Fitting an antibody to the sheet face of a YsxB-like protein

This site on the YsxB-like protein poses a problem of mixed chemistry. Its strands display oily side chains, including phenylalanine, isoleucine and methionine, among lysines and acidic residues. A binder has to cover the oily patches while leaving each nearby charge with either a partner or access to water.

The target sequence: MIKICIETDGYKFIGYNIFGHANFAPKGKDIVCSAVSSIAQTAILGLNEILKKNIIFEQDISLGFLKVMINNPDKDSDLIIRTMALALERLEKIYPQNISVKYNKLN

The starting antibody Fv: VH: QVQLVQSGAEVKKPGASVKVSCKASGYISDDIFIHWVRQAPGQGLEWMGYIVLYYNRAKYNEKFKGKATMTSDTSASTAYMELSSLRSDDTAVYYCARSEFESPLIFKYWGQGTTVTVSS VL: DIVMTQSPSTLSASVGDRVTITCKASQSINKLLAWYQQKPGKAPKLLISDASKLQSGVPSRFSGSGSGTEFTLTISSLQPDDFATYFCQQKFQTPTTFGQGTKLEIK

Predicted complex (target, then binder):
Amino acid sequence: MIKICIETDGYKFIGYNIFGHANFAPKGKDIVCSAVSSIAQTAILGLNEILKKNIIFEQDISLGFLKVMINNPDKDSDLIIRTMALALERLEKIYPQNISVKYNKLN
Amino acid sequence: QVQLVQSGAEVKKPGASVKVSCKASGYISDDIFIHWVRQAPGQGLEWMGYIVLYYNRAKYNEKFKGKATMTSDTSASTAYMELSSLRSDDTAVYYCARSEFESPLIFKYWGQGTTVTVSS
Amino acid sequence: DIVMTQSPSTLSASVGDRVTITCKASQSINKLLAWYQQKPGKAPKLLISDASKLQSGVPSRFSGSGSGTEFTLTISSLQPDDFATYFCQQKFQTPTTFGQGTKLEIK
Repeated sequence: MIKICIETDGYKFIGYNIFGHANFAPKGKDIVCSAVSSIAQTAILGLNEILKKNIIFEQDISLGFLKVMINNPDKDSDLIIRTMALALERLEKIYPQNISVKYNKLN
Repeated sequence: QVQLVQSGAEVKKPGASVKVSCKASGYISDDIFIHWVRQAPGQGLEWMGYIVLYYNRAKYNEKFKGKATMTSDTSASTAYMELSSLRSDDTAVYYCARSEFESPLIFKYWGQGTTVTVSS
Repeated sequence: DIVMTQSPSTLSASVGDRVTITCKASQSINKLLAWYQQKPGKAPKLLISDASKLQSGVPSRFSGSGSGTEFTLTISSLQPDDFATYFCQQKFQTPTTFGQGTKLEIK
């Protein structure tokens, strides 16, 4: 299962974490893993390349681990994370045994 | 109930090695990170790295690369840390601590600590 | 690496006192700061996560505040059980780093 946690302070999204493998198909042919990865990486491009946000990025591909933190979140970075979250939630509805999306509120 | 139980105290001579164990019990999932934290006598806490228990994958604080080797045995729910080429300044209490992927750097559960003494 | 600096290093106080311990980060860490209590011969105990989130089972006399680079831990009315060493930790990025500690002693 791919576990996804999206972090908020109650007002802005401050980051997200992803861990694990979908176990939908063999490595290299897992369309669920590829879909989650594409959505999460697209959000990084929006944050880093388009918005020029300072992000903290850590990854271990072998674990399916990705950690993204936004140093100075704002309305524009929220738009990107909200869009990513919606896409991941729709994938969760299609593949409920392979994807889990949840939110963590700091306060 | 989550618990981390560490192996007992060790007395070693300079140049030797030591292997400390940390057995996890209670709720077990595939997203368990076991961190190693050292505390020299009368000093603060220093993060050494983590092992992802289920995957036997380690990430090291650069300061401890080459000194520490972290491994795990998932069938025994046990993490290990081996310290090589021991010196007197490796004398410390070594803690294991558990986190999960949602908050991978929050240490809610700690082992009791393992005292390693390096003396001639 | 992010350097965490605590003050004071030692604090003498009496039961019933209000005490404040401060922690300064060498760069912004948002609210991604934790506080731990450690008694002699024991493992650290997590008191507060995310600068101000009190952990389950921790007395309400403990509180935390701050964001960015400056953070405080406050004990509103010191109890005998509170004499210990306190550490802050930044959980913003690896290597996660701790302050040098503040020893709280009975006057």

The structures and binding effects described here may be plausible, but all are computed rather than measured. Numbering runs sequentially along each chain, without an antibody scheme, and VH and VL mark the binder's chains. Each step mutates the parent sequence, meaning the best design so far.

1. Lysine goes in place of VL Gln93, which rests against target Ile56, and serine in place of VL Thr94, which hydrogen-bonds to target Glu58. Where does this variant stand relative to the parent sequence? Far behind in predicted binding. It cannot be placed reliably on the target, and neither mutation can be blamed alone.

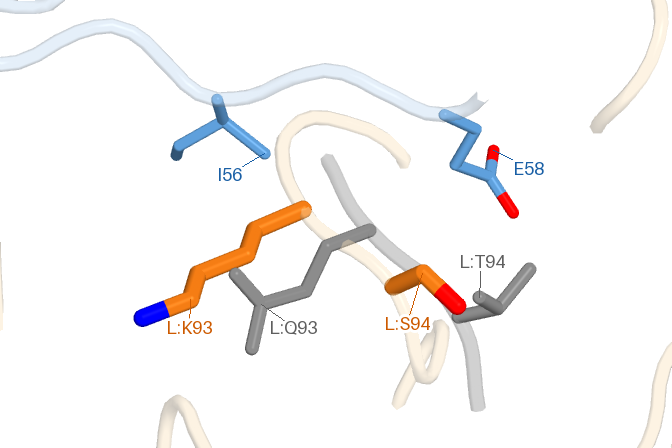
VL Lys93 and Ser94 replace glutamine and threonine near target Ile56 and Glu58, with old side chains gray, new ones orange and target residues blue. In every panel, a dashed line is a polar contact in that particular model; the text counts only contacts that most of the models share.

2. Aspartate goes in place of VH Pro104, which grazes target Lys67, and phenylalanine in place of VL Leu32, which contacts target Met69 and Leu106. Serine again replaces VL Thr94, the partner of target Glu58. What happens to affinity? It is predicted to decrease. No dependable structure emerges to explain the loss.

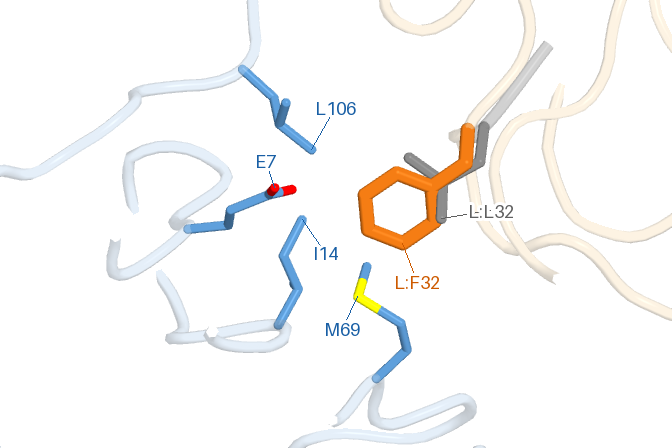
Phenylalanine in place of VL Leu32, with target Glu7, Ile14, Met69 and Leu106.

3. Does aspartate in place of VH Pro104, at the edge of target Lys67, enhance binding by itself? No, predicted binding falls sharply, and the binder's position is uncertain. An acid beside a lysine looks attractive, but proline restricts the backbone, and the CDR-H3 loop may depend on that stiffness.

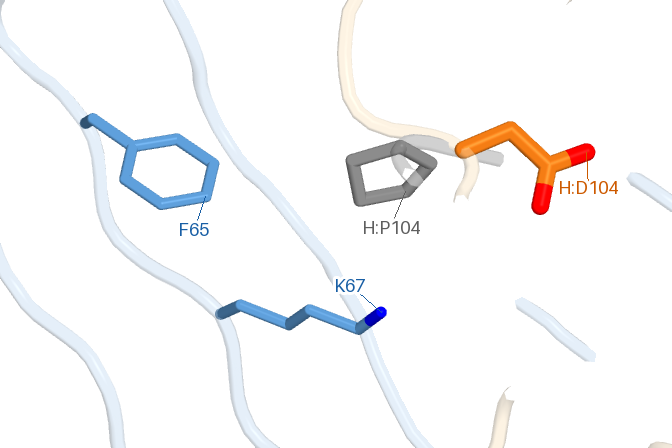
Aspartate in place of VH Pro104, with target Phe65 and Lys67.

4. Proline in place of VH Ser29, which brushes target Lys3, joins aspartate in place of VH Pro104 and serine in place of VL Thr94, beside target Lys67 and Glu58 respectively. Keep, cut or indifferent? Cut, since modelled binding is much worse. There is no trustworthy pose, though the set includes the aspartate that is already costly alone.

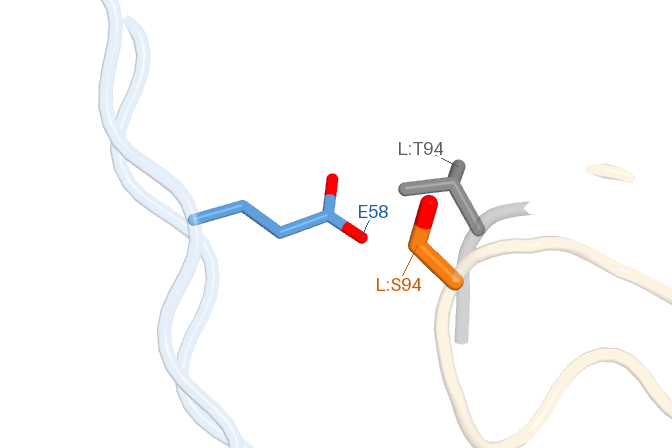
Serine in place of VL Thr94, with target Glu58.

5. Serine goes in place of VH Arg57, which forms a salt bridge with target Asp60 and leans on target Leu63. Arginines replace VL Ser28 and VL Lys53, which just reach target Asn71 and Asn107 respectively. True or false: the variant binds less well than the parent sequence? True, by a wide predicted margin. Losing the salt bridge is a plausible cause, but the complex is uncertain and the mutations are not separated.

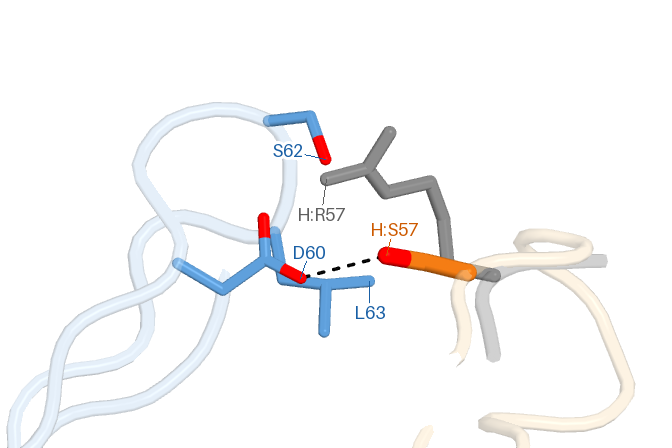
Serine in place of VH Arg57, with target Asp60, Ser62 and Leu63.

6. Phenylalanine goes in place of VL Leu32, the neighbor of target Met69 and Leu106. With it come lysine in place of VL Gln93 and serine in place of VL Thr94, which contact target Ile56 and Glu58 respectively. Where does this combination stand? Ahead in predicted binding, so all three mutations enter the parent sequence. VL Phe32 meets target Ile14 and Met69, VL Lys93 stays on target Ile56, and VL Ser94 has no lasting contact. VL Ser28 and Asn30 gain hydrogen bonds to target Asn71, while VL Phe92 loses one to target Lys67. Only the phenylalanine distinguishes this variant from step 1, so it earns the credit in this background, probably by covering the oily patch better.

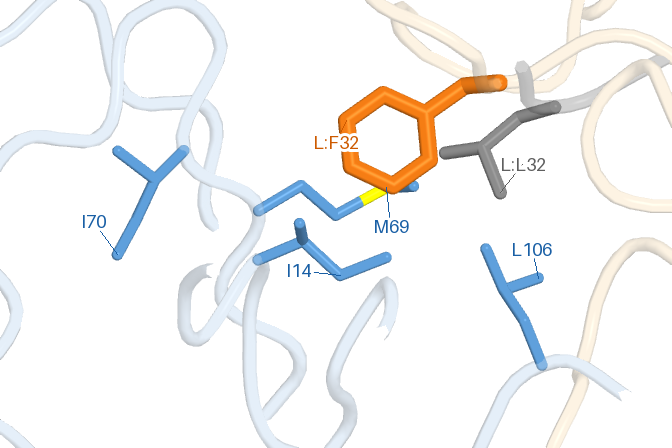
Phenylalanine in place of VL Leu32, with target Ile14, Met69, Ile70 and Leu106.

7. Tyrosine goes in place of VH Phe101, which lies across target Lys3, Ile4, Cys5, Asn17 and Phe19, and isoleucine in place of VL Asp50, which touches target Leu106. How does affinity respond? Computed affinity increases, and both mutations are carried forward. The tyrosine retains those neighbors except Asn17, and the isoleucine gives target Leu106 a nonpolar partner. Elsewhere, VH Pro104 reaches target Asn17, and VL Lys31 forms a salt bridge with target Asp9. This step alone cannot divide the credit.

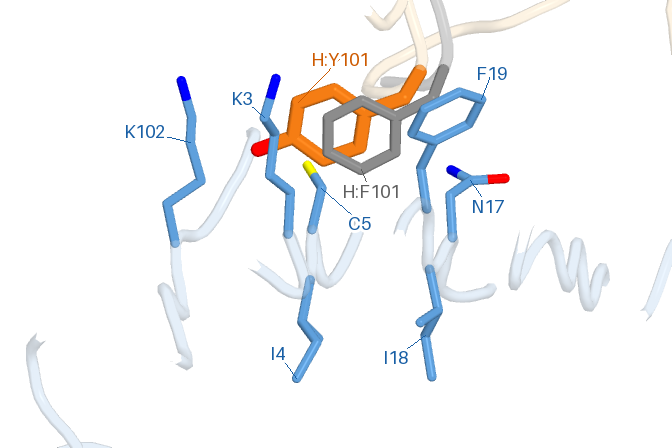
Tyrosine in place of VH Phe101, with target residues including Lys3, Cys5, Phe19 and Lys102.

8. Does restoring phenylalanine in place of VH Tyr101, over target Lys3, Ile4, Cys5 and Phe19, enhance binding? No, it reduces predicted binding, so tyrosine stays. The phenylalanine adds contacts with target Asn17 and Ile18, while VH Pro104 leaves target Phe65. The hydroxyl therefore seems useful, perhaps because a polar tip suits a patch bordered by lysines, although no hydrogen bond from it to the target is evident.

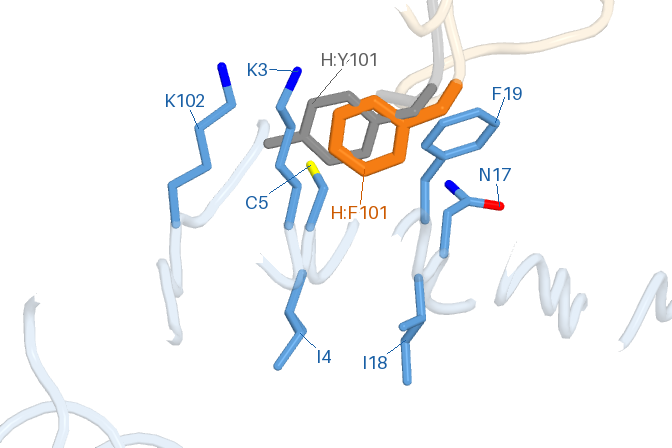
Phenylalanine in place of VH Tyr101, with target residues including Lys3, Asn17, Ile18 and Phe19.

9. Methionine goes in place of VL Phe32, which covers target Ile14 and Met69. Is this one to keep, to cut or to shrug at? Cut it, as predicted binding worsens greatly. Methionine holds only target Met69. VL Ser28 and Asn30 lose hydrogen bonds to target Asn71, and VH Arg57 loses its packing against target Ser62. A broad, rigid ring probably spans this patch better than a flexible chain does.

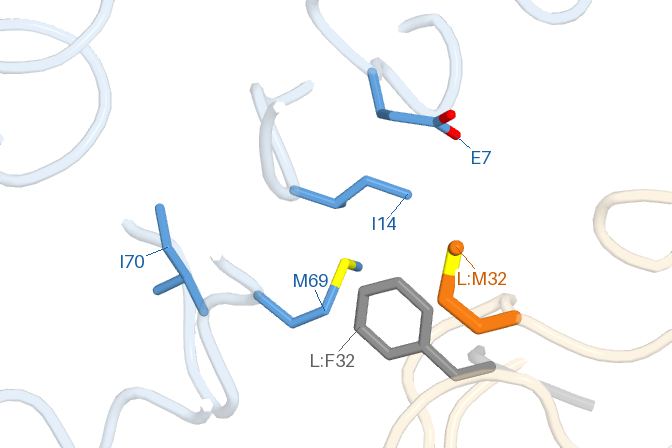
Methionine in place of VL Phe32, with target Glu7, Ile14, Met69 and Ile70.

10. Leucine goes in place of VH Ile106, which makes no persistent contact with the target. True or false: binding suffers? False, it is predicted to improve, and the mutation joins the parent sequence. The leucine has no persistent contact either, but VH Tyr101 now reaches target Lys102. Moving the side chain's branch point may adjust the shape of CDR-H3 and so help indirectly.

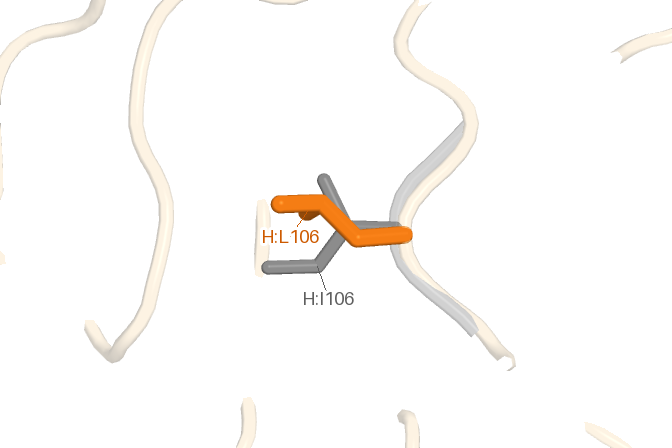
Leucine in place of VH Ile106, with no target residue near enough to draw.

11. Isoleucine goes in place of VH Tyr55, which touches target Phe19 and Leu63, and glycine in place of VH Tyr101, which spans target Lys3, Ile4, Cys5, Phe19 and Lys102. How does the variant compare with the parent sequence? It trails far behind in predicted binding, with no settled pose. Removing both rings probably uncovers much of target Phe19, though each mutation's share is unknown.

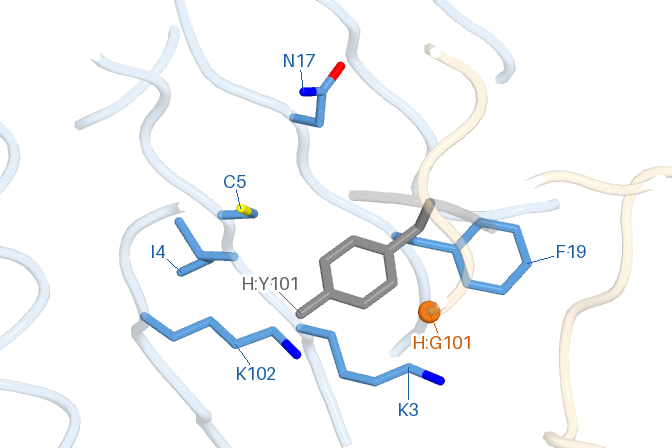
Glycine in place of VH Tyr101, overlaid on the earlier design's pose, with target residues including Lys3, Phe19 and Lys102.

12. What does leucine in place of VH Val52, which nestles against target Phe19 and Leu63, do to affinity? Predicted affinity drops steeply. Leucine touches the same residues, and VL Lys93 regains target Ile56, but packing is lost between VH Arg57 and target Ser62 and between VH Tyr101 and target Lys102. The longer side chain may wedge the surfaces apart.

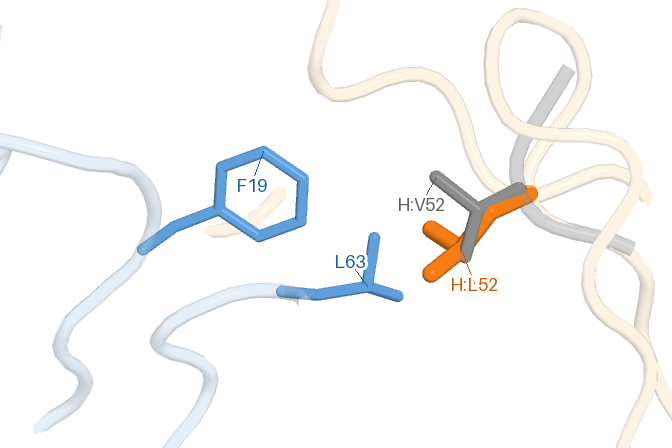
Leucine in place of VH Val52, with target Phe19 and Leu63.

13. VH Phe33 sits against target Phe19 and Phe65. Does leucine in its place strengthen binding? No, binding is expected to be much weaker, and no reliable arrangement is found. Leucine is still oily, but it probably lacks the reach and flat face that suit this aromatic cluster.

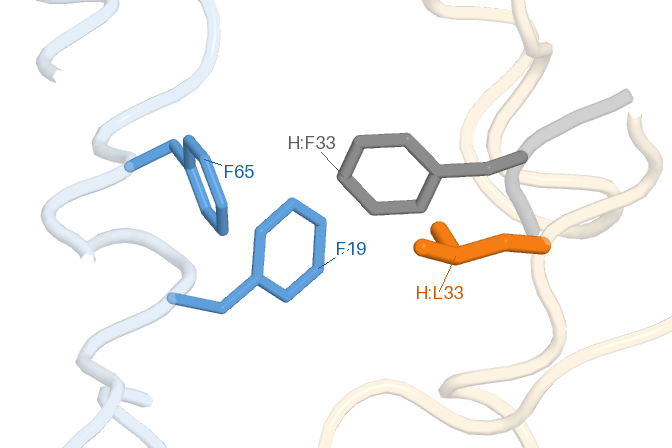
Leucine in place of VH Phe33, with target Phe19 and Phe65.

14. Proline goes in place of VH Tyr101, whose contacts include target Lys3, Cys5, Phe19 and Lys102. Keep, cut or indifferent? Cut, because computed binding is far poorer. Proline only skims target Lys3. VH Asp30 loses its salt bridge to that lysine, and VH Tyr55 and Arg57 lose packing against target Phe19 and Ser62 respectively. New hydrogen bonds from VL to target Lys67, Asn71 and Asn104 apparently cannot make up for the missing ring.

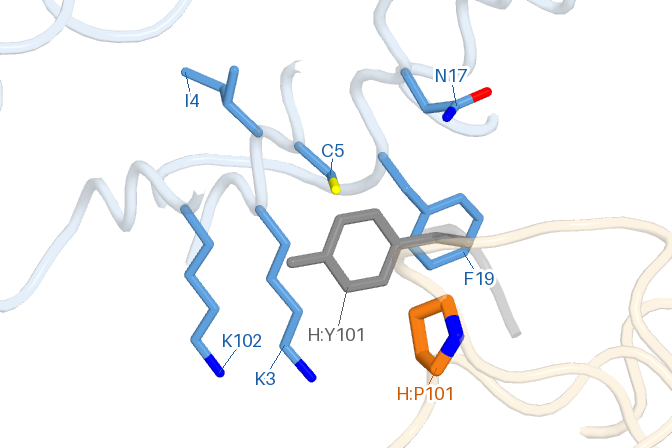
Proline in place of VH Tyr101, with target residues including Lys3, Cys5 and Phe19.

15. True or false: arginine in place of VH Tyr101, on that same patch around target Cys5 and Phe19, weakens binding? True, and the predicted loss is large. The new contacts are uncertain, but a positive charge near target Lys3 and Lys102 would likely be repelled. Bulk alone seems insufficient here.

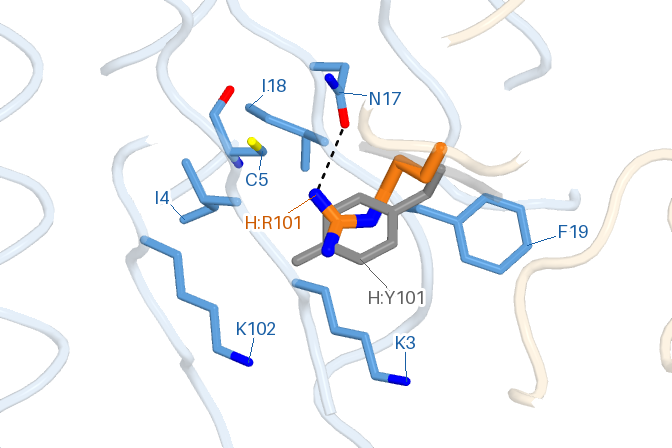
Arginine in place of VH Tyr101, with target residues including Lys3, Phe19 and Lys102.

16. Where does asparagine in place of VH Val52, beside target Phe19 and Leu63, leave the binder? Far behind the parent sequence in predicted binding, and without a convincing pose. Burying an amide against oily side chains probably strips away its water without supplying replacement hydrogen bonds.

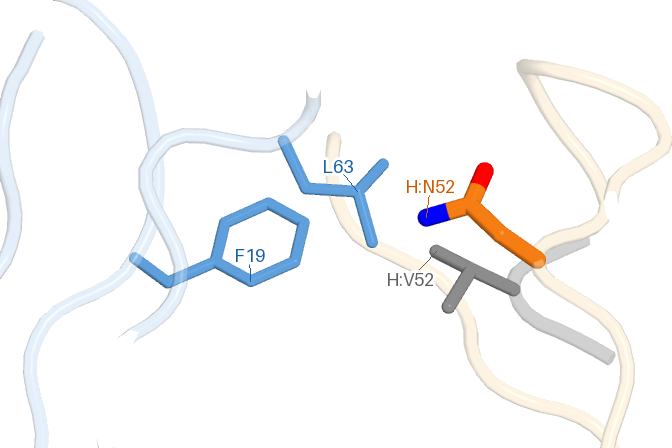
Asparagine in place of VH Val52, overlaid on the earlier design's pose, with target Phe19 and Leu63.

17. Tyrosine goes in place of VH Asp31, which pairs with target Lys3 and touches target Phe19. Another tyrosine replaces VL Ile29, which grazes target Asn71, and threonine replaces VL Asn30, which hydrogen-bonds to target Ile70 and Asn71. What is the effect on affinity? A large predicted decrease. VH Tyr31 keeps the packing and bonds to the backbone of target Met1, VL Tyr29 still only grazes target Asn71, and VL Thr30 bonds to that asparagine while VL Ser28 lets go. Target Lys3 loses its salt bridges to both VH Asp30 and Asp31, a likely cost that this step does not isolate.

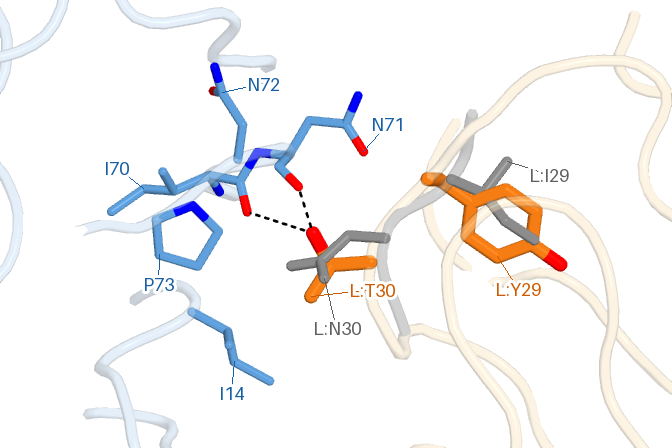
Threonine in place of VL Asn30 and tyrosine in place of VL Ile29, with target residues including Ile70, Asn71 and Pro73.

18. Does arginine in place of VL Asn30, the hydrogen-bond partner of target Ile70 and Asn71, enhance binding? No, modelled binding is greatly reduced. Arginine bonds to the backbones of both residues and reaches target Pro73, and other contacts form with target Leu106 and Asn107. However, VH Asp31, Arg57 and Tyr101 lose packing against target Lys3, Ser62 and Lys102 respectively. The long side chain may tilt the binder at the expense of VH.

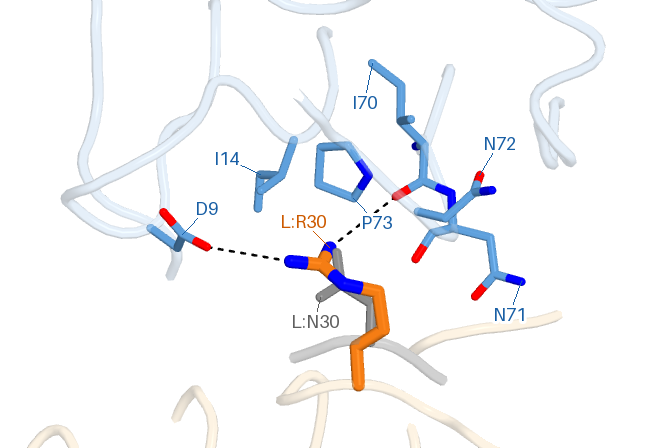
Arginine in place of VL Asn30, with target residues including Ile70, Asn71 and Pro73.

The best design is the one from step 10, predicted to bind far better than the start, with a confidently modelled interface. It carries VH Tyr101 and Leu106 together with VL Phe32, Ile50, Lys93 and Ser94.

Its sequence: VH: QVQLVQSGAEVKKPGASVKVSCKASGYISDDIFIHWVRQAPGQGLEWMGYIVLYYNRAKYNEKFKGKATMTSDTSASTAYMELSSLRSDDTAVYYCARSEYESPLLFKYWGQGTTVTVSS VL: DIVMTQSPSTLSASVGDRVTITCKASQSINKFLAWYQQKPGKAPKLLISIASKLQSGVPSRFSGSGSGTEFTLTISSLQPDDFATYFCQQKFKSPTTFGQGTKLEIK

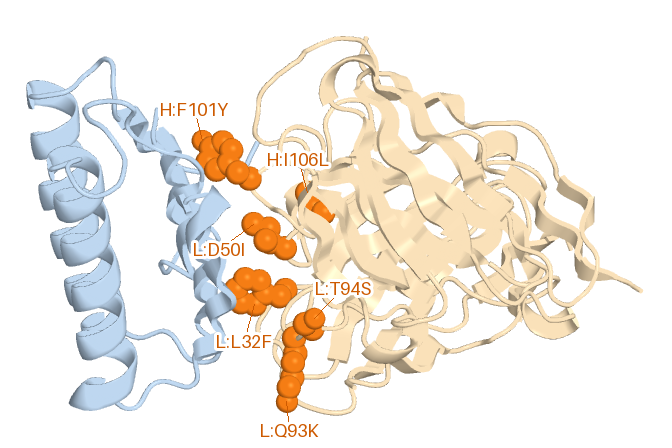
The whole final complex, with the target pale blue, the binder pale orange and side chains that differ from the start as orange spheres.

The predictions favor a closely fitted, largely aromatic core around target Phe19. At VH 101, tyrosine does better than phenylalanine and far better than proline or arginine. VH 33 prefers phenylalanine to leucine, and VH 52 prefers compact, nonpolar valine to a longer or polar residue, with VH Tyr55 completing the cluster. Over target Ile14 and Met69, phenylalanine is favored at VL 32. VH Pro104 and Leu106 appear to help by shaping CDR-H3, whereas the separate value of VL Ile50, Lys93 and Ser94 is unknown.

Around that core, the favored design matches charges: VH Asp30 and Asp31 face target Lys3, VH Glu102 faces target Lys102, and VH Arg57, VH Lys59 and VL Lys31 face target Asp60, Glu58 and Asp9 respectively. Small polar residues at VL 28 and 30 hold target Asn71. The predictions argue against removing the core rings, crowding VH 52, placing a positive charge between the target's lysines, or gaining contacts at the rim while loosening the center.